Mutating an antibody Fv against a PPM-type phosphatase domain

The target was a PPM-type phosphatase domain-containing protein from the FCB group of bacteria, possibly represented here by a single domain. Its site consisted mostly of loops, flanked by helices, and mixed many acidic side chains with a few hydrophobic ones.

Target sequence: MLSEKDLGCIRLRIHGGDYLVLYSNGIPEAINPSDELFGYERTTETVREACVEGISAEDLVERLMSKAREFAGEEPQADDMTCVVVKIEA

Starting antibody Fv: VH: QVQLVQSGAEVKKPGASVKVSCKASGYTFTLFLIHWVRQAPGQGLEWMGTIVPYNGETNYAQKFQGRVSMTRDTSTSTVYMELSSLRYEDTAVYYCARTSPPIPSGSSPTYPSGFGYWGQGTLVTVSS VL: QSVLTQPASVSGSPGQSITISCTGTSSDVRSSKYLSWYQQHPGKAPKLMIYEVKKRPSGVSSRFSGSKSGNTASLTISGLQAEDEADYYCFSRASSRVRVFGGGTKLTVL

Backbone model:
Amino acid sequence: MLSEKDLGCIRLRIHGGDYLVLYSNGIPEAINPSDELFGYERTTETVREACVEGISAEDLVERLMSKAREFAGEEPQADDMTCVVVKIEA
Amino acid sequence: QVQLVQSGAEVKKPGASVKVSCKASGYTFTLFLIHWVRQAPGQGLEWMGTIVPYNGETNYAQKFQGRVSMTRDTSTSTVYMELSSLRYEDTAVYYCARTSPPIPSGSSPTYPSGFGYWGQGTLVTVSS
Amino acid sequence: QSVLTQPASVSGSPGQSITISCTGTSSDVRSSKYLSWYQQHPGKAPKLMIYEVKKRPSGVSSRFSGSKSGNTASLTISGLQAEDEADYYCFSRASSRVRVFGGGTKLTVL
Repeated sequence: MLSEKDLGCIRLRIHGGDYLVLYSNGIPEAINPSDELFGYERTTETVREACVEGISAEDLVERLMSKAREFAGEEPQADDMTCVVVKIEA
Repeated sequence: QVQLVQSGAEVKKPGASVKVSCKASGYTFTLFLIHWVRQAPGQGLEWMGTIVPYNGETNYAQKFQGRVSMTRDTSTSTVYMELSSLRYEDTAVYYCARTSPPIPSGSSPTYPSGFGYWGQGTLVTVSS
Repeated sequence: QSVLTQPASVSGSPGQSITISCTGTSSDVRSSKYLSWYQQHPGKAPKLMIYEVKKRPSGVSSRFSGSKSGNTASLTISGLQAEDEADYYCFSRASSRVRVFGGGTKLTVL
């Protein structure tokens, strides 16, 4: 269950197309074993790198979720991590 | 340079409250949890709890549930620990602490999970 | 409640090796990757000496080593020096985000 205040949104125009990425706060708020948060900077850079590679919407979801999970390791998280990607073709 | 600078020593009477501050600098304040650890005179270290500065979420040791409150002010990069209903045994040095930064190692960084950064400590004395 | 048990004191002579033990539950010691050791001189904040059971931060002498066997973690100090006289604490993270320090060990160098 996501509320309006628990969503982040990134819109990128790469290679003449657009990506719209919606994510729960659980992604930037993921905490690793050193008590460090993943953060919005890592979230944005992961999305930007994936978009430059030109991968599918499904693969971008997996990339972002995988990065956040790898960052967190076995640490318990306060919120679930969810992500929806829409790739808009010109 | 990561620095944690705490407020000065305090003297309080039993039943009062104390609020100790810890100002962080040298890193992105919202990205690391801050922990509080105390040490009574001649005694060992005791973990009190932690706060997530990004969202204010806290986790307290069971011993302090109901008496401790940790807050933060992101605009000043400062965390606070308030201990209420003070007793003589709450006389202690109170430390804030943060973990050491990750160490890059190829594609999988190593995460030091220990407290590499400590505040200078704040002596709180509970006395009649 | 989690408890990490350390001997109250240990002693050794300059040049000797000593070992400080830290015994706890399976979740606090045997299964935990995130066990650390701290050195504290009087009037000073603790200093991180060992993290992840056996790893040393930059600037910590190779005379300090950590290990674990079963429910007991150990800090070994070789080539004891006068400045090693201090209190030593183990610390563990449980998977539930609860943290616990050992009771501490006073090391005396005779």

Residues are numbered sequentially along each chain, without an antibody numbering scheme. All structures and outcomes were computed rather than measured, so real binding may differ.

In the starting design, the first baseline, heavy Leu31 and Leu33 formed backbone hydrogen bonds with target Leu37 and Asp35, respectively. Heavy His35 also hydrogen-bonded to that aspartate, and light Arg93 and Arg99 made salt bridges with it.

The first mutant, with arginine in place of light Ser96, gained predicted affinity. The serine, in CDR-L3, had no lasting contact, whereas the arginine reached target Ile31. Heavy Tyr54 and Asn55 picked up packing against target Pro28 and Glu29, respectively, while heavy Tyr111 left target Ser34 and light Arg93 lost its hydrogen bond to target Pro33. A long, positive side chain plausibly suited this acidic surface, and the mutant became the baseline.

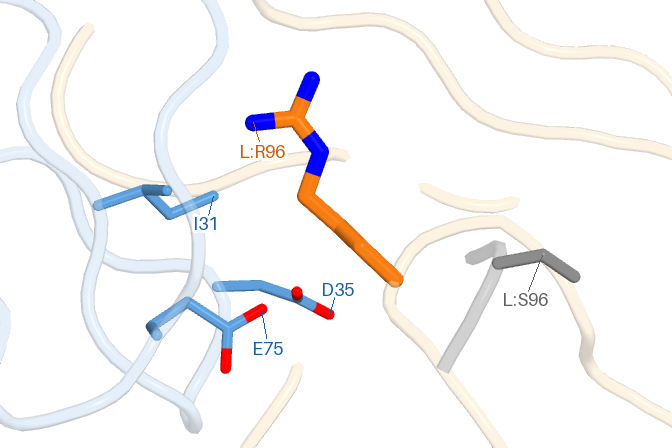
Arginine (orange) in place of light Ser96 (gray), with the old binder laid onto the new pose and target Ile31, Asp35 and Glu75 in blue. Each close-up shows one of several predicted models, with close polar atoms joined by dashes; the text goes by what most predictions agree on, which may be fewer bonds.

The predicted outcome of leucine in place of heavy Thr30 was a loss in target engagement. This CDR-H1 threonine had only grazed target Leu37, and the leucine found no steady partner. Heavy Pro102 also lost its packing against target Ser34. These small changes did not clearly explain the result.

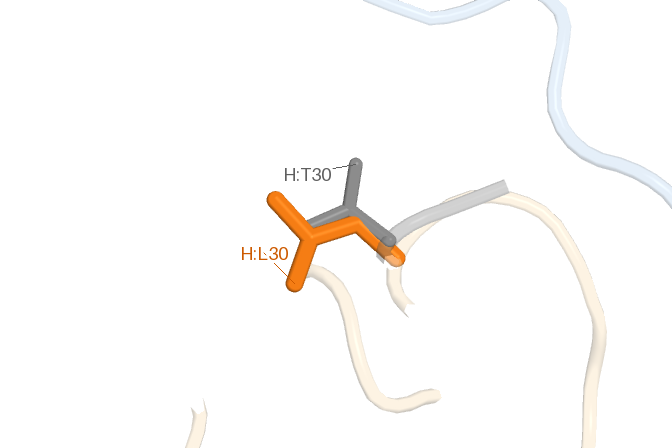
Leucine in place of heavy Thr30, with no target residue near enough to draw.

Against the baseline, the mutant with serine in place of heavy Tyr54 and glycine in place of heavy Tyr111 lost on modelled affinity. In CDR-H2, Tyr54 had covered target Pro28, Glu29 and Leu37, and serine merely brushed the last two. In CDR-H3, glycine traded packing against target Asn32 and Pro33 for a backbone hydrogen bond to target Ser34, which heavy Pro102 no longer rested against. Removing the rings probably cost too much packing, though their shares could not be separated.

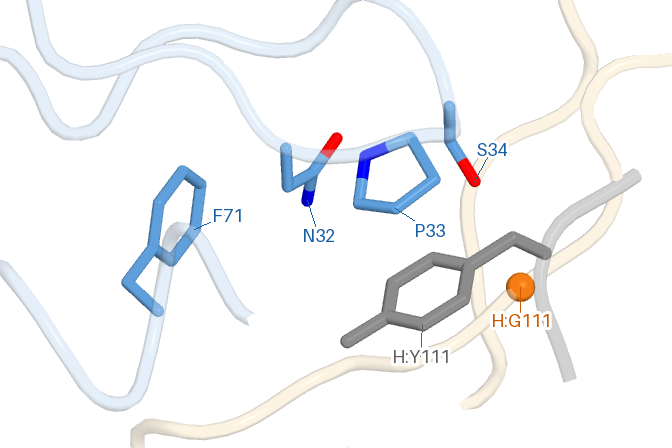
Glycine in place of heavy Tyr111, with target Asn32, Pro33, Ser34 and Phe71.

Arginine in place of heavy Leu33, together with histidine in place of heavy Asn55, gave a large loss of predicted affinity. The leucine had lain against target Ile31 and Asp35, and the asparagine had hydrogen-bonded to target Glu29. The mutant could not be placed reliably on the target, so its contacts were unknown, and either mutation might have been responsible.

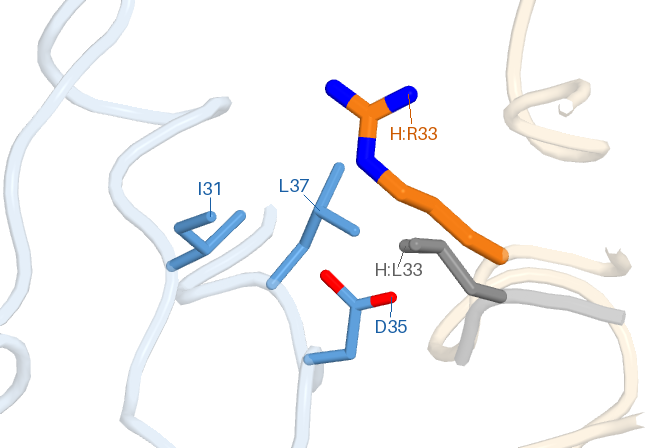
Arginine in place of heavy Leu33, with target Ile31, Asp35 and Leu37.

With lysine in place of heavy Leu31 and asparagine in place of light Arg99, the expected result was much poorer engagement. The leucine had packed against target Leu37, and the arginine had paired with target Asp35. No trustworthy pose emerged. A short, neutral asparagine cannot keep that salt bridge, a plausible cause, although the lysine may also have contributed.

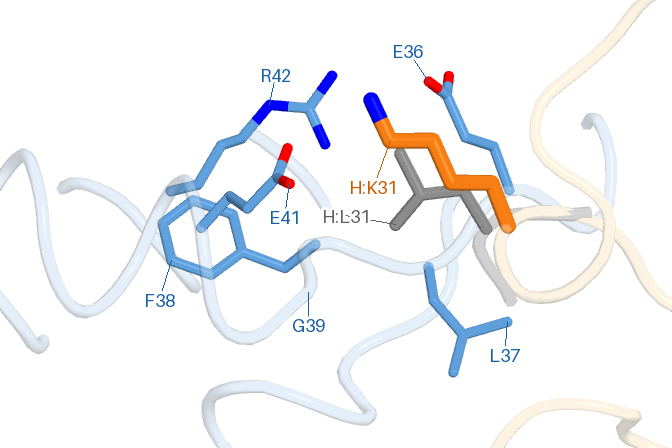
Lysine in place of heavy Leu31, with target residues including Glu36, Leu37 and Arg42.

The mutant with methionine in place of heavy Leu33 and glutamine in place of light Arg93 fell far behind the baseline in computed affinity. Its position on the target was uncertain. Glutamine lacked the charge that had bridged to target Asp35 and Glu75, and flexible methionine may have fitted target Ile31 less well than leucine. Neither explanation was tested alone.

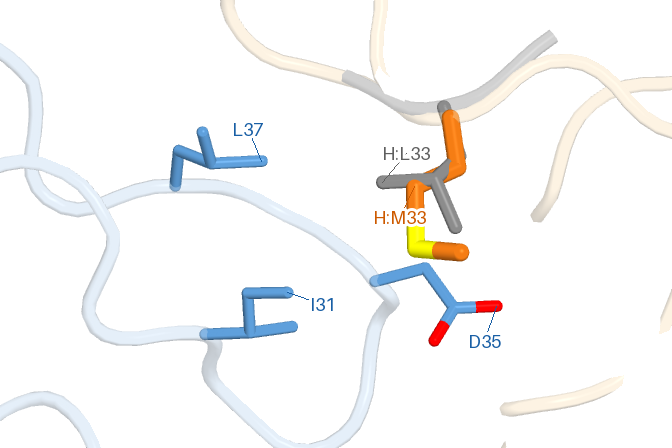
Methionine in place of heavy Leu33, with target Ile31, Asp35 and Leu37.

Glutamate in place of light Arg96 sharply lowered predicted affinity. The arginine had rested on target Ile31, while the mutant yielded no dependable pose. Since neutral serine had been tolerated here and arginine had done better, repulsion from the acidic site was a reasonable inference.

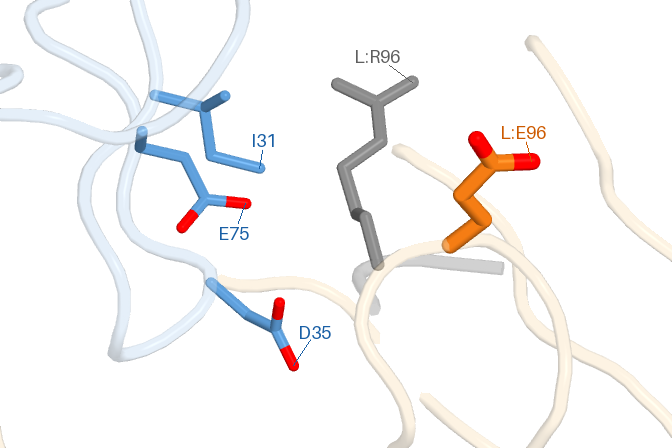
Glutamate in place of light Arg96, laid onto the earlier pose, with target Ile31, Asp35 and Glu75.

The modelled outcome of glutamate in place of light Tyr34 was a large loss of engagement. This CDR-L1 tyrosine had packed against target Pro33, and aromatic rings often pair well with proline. The new contacts could not be established, but losing the ring and adding negative charge may both have mattered.

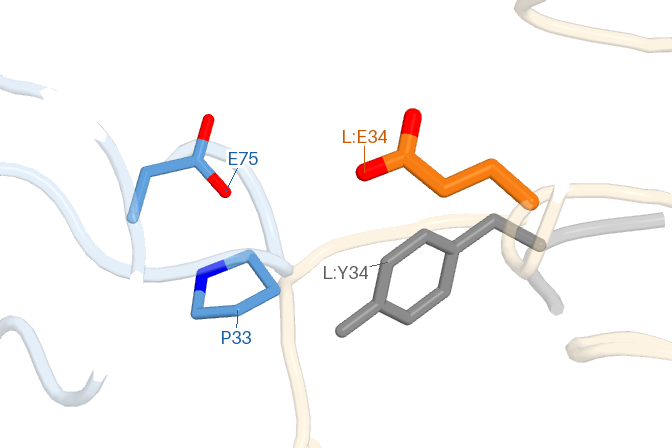
Glutamate in place of light Tyr34, laid onto the earlier pose, with target Pro33 and Glu75.

Against the baseline, valine in place of heavy Thr99 lost on predicted affinity. Valine has nearly the shape of threonine and kept the packing against target Ser34 and Asp35. Without a hydroxyl, however, it gave up the hydrogen bond to the backbone of target Ser34. This unusually clean comparison suggested that the bond itself was valuable.

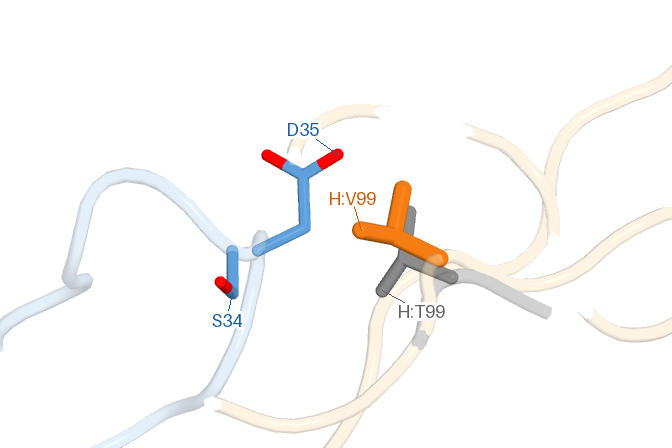
Valine in place of heavy Thr99, with target Ser34 and Asp35.

Glutamine in place of heavy Leu31, combined with aspartate in place of heavy Asn55, reduced expected affinity. Glutamine kept the backbone hydrogen bond to target Leu37 but not the packing. Aspartate stayed against target Glu29, with like charges now adjacent where a hydrogen bond had been. Light Arg96 also slipped off target Ile31. Any of these changes could have contributed.

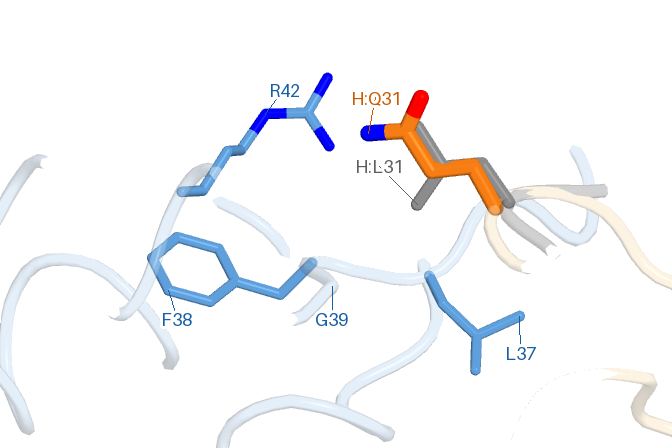
Glutamine in place of heavy Leu31, with target Leu37, Phe38, Gly39 and Arg42.

The predicted outcome of leucine in place of heavy Tyr54 was improved engagement. Where tyrosine had met target Pro28, Glu29 and Leu37, leucine settled against target Leu37 and Tyr40. A compact aliphatic group apparently fitted this hydrophobic patch better, while retaining bulk that serine had lacked. The mutation joined light Arg96 in the baseline.

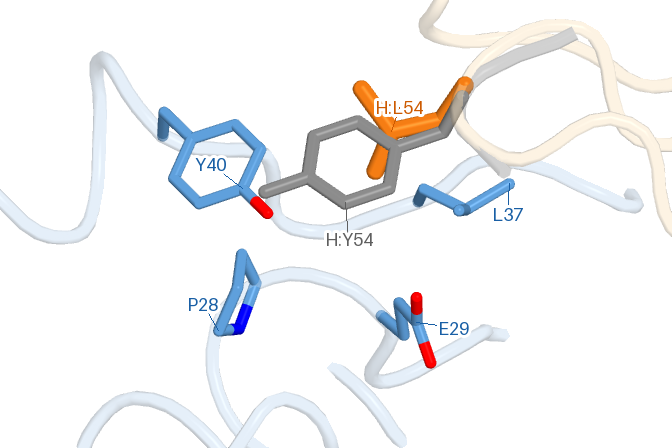
Leucine in place of heavy Tyr54, with target Pro28, Glu29, Leu37 and Tyr40.

The mutant with tryptophan in place of heavy Phe32 and threonine in place of heavy Pro112 beat the baseline on modelled affinity. The larger ring kept contact with target Glu36 and extended to target Ser34. Threonine made a backbone hydrogen bond to that serine, which proline had scarcely touched in the baseline. Heavy Ser113 also gained a hydrogen bond to the backbone of target Pro33, and heavy Leu54 reached target Glu29. Broader packing or a less constrained CDR-H3 may have helped, and both mutations were carried forward without either being isolated.

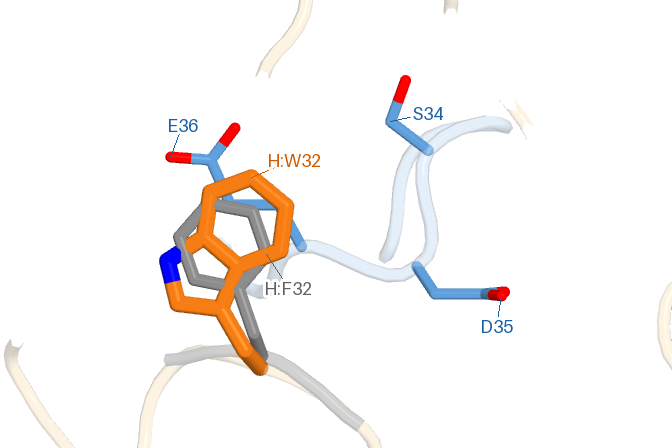
Tryptophan in place of heavy Phe32, with target Ser34, Asp35 and Glu36.

Asparagine in place of heavy Leu33 lowered computed affinity. The backbone hydrogen bond and packing with target Asp35 survived, but contact with target Ile31 disappeared. Because the two side chains are similar in size, the result pointed to a need for hydrophobic character here.

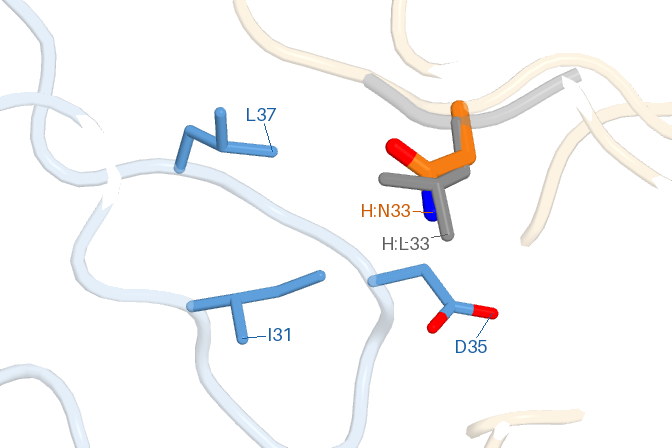
Asparagine in place of heavy Leu33, with target Ile31, Asp35 and Leu37.

The expected outcome of isoleucine in place of heavy Leu54 was essentially no change in engagement. Isoleucine kept target Leu37 and Tyr40 and exchanged target Glu29 for Pro28. The patch seemed to accept either branching pattern, and leucine stayed in the baseline.

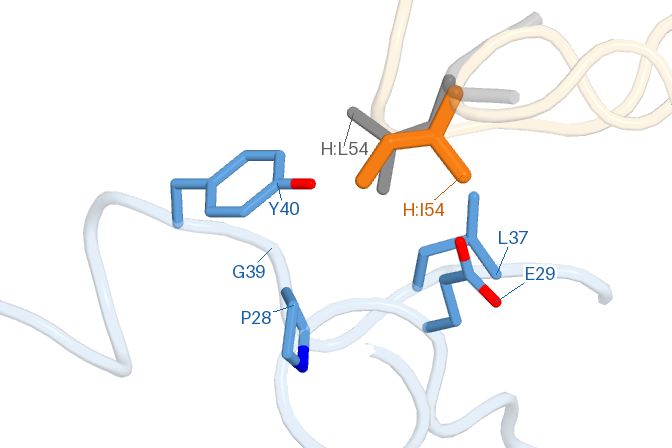
Isoleucine in place of heavy Leu54, with target Pro28, Glu29, Leu37, Gly39 and Tyr40.

Against the baseline, the mutant with tyrosine in place of heavy Leu33 and histidine in place of heavy Pro102 lost on predicted affinity. Tyrosine retained the leucine's contacts and added target Leu37, while histidine only skimmed target Ser34, where proline had packed. Crowding by the tyrosine or loss of the proline could have explained the result, so an added contact was no guarantee of improvement.

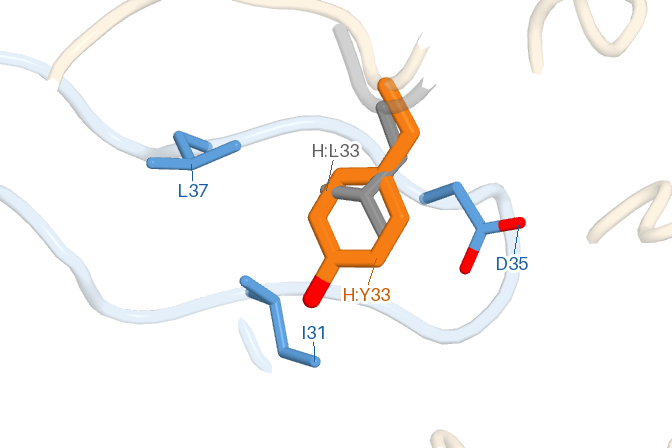
Tyrosine in place of heavy Leu33, with target Ile31, Asp35 and Leu37.

The best design overall carried light Arg96 with heavy Trp32, Leu54 and Thr112. It was predicted to be far better than the start, with moderate confidence in its modelled interface.

Final sequence: VH: QVQLVQSGAEVKKPGASVKVSCKASGYTFTLWLIHWVRQAPGQGLEWMGTIVPLNGETNYAQKFQGRVSMTRDTSTSTVYMELSSLRYEDTAVYYCARTSPPIPSGSSPTYTSGFGYWGQGTLVTVSS VL: QSVLTQPASVSGSPGQSITISCTGTSSDVRSSKYLSWYQQHPGKAPKLMIYEVKKRPSGVSSRFSGSKSGNTASLTISGLQAEDEADYYCFSRASRRVRVFGGGTKLTVL

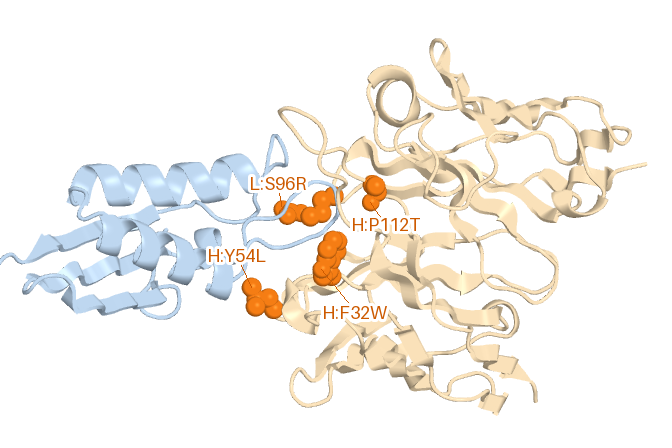
The whole final complex, with the target pale blue, the binder pale orange and side chains that differ from the start as orange spheres.

Taken together, the predictions favored a binder that held the target loop from Ile31 to Leu37. Its polar core comprised backbone hydrogen bonds from heavy positions 31 and 33, the hydroxyl of heavy Thr99 at target Ser34, and heavy His35 with light Arg93 and Arg99 around target Asp35. Those two arginines were replaced only in double mutants, and the histidine was never varied.

Around that core, the predictions favored leucine at heavy 33, leucine or isoleucine at heavy 54, tyrosine at light 34, arginine at light 96, and heavy Trp32 and Thr112 as a pair. On less direct evidence, they also supported keeping heavy Leu31, Asn55 and Tyr111. They argued against trading hydrophobic packing for polar side chains, removing salt bridges, and bringing new negative charge to this acidic site.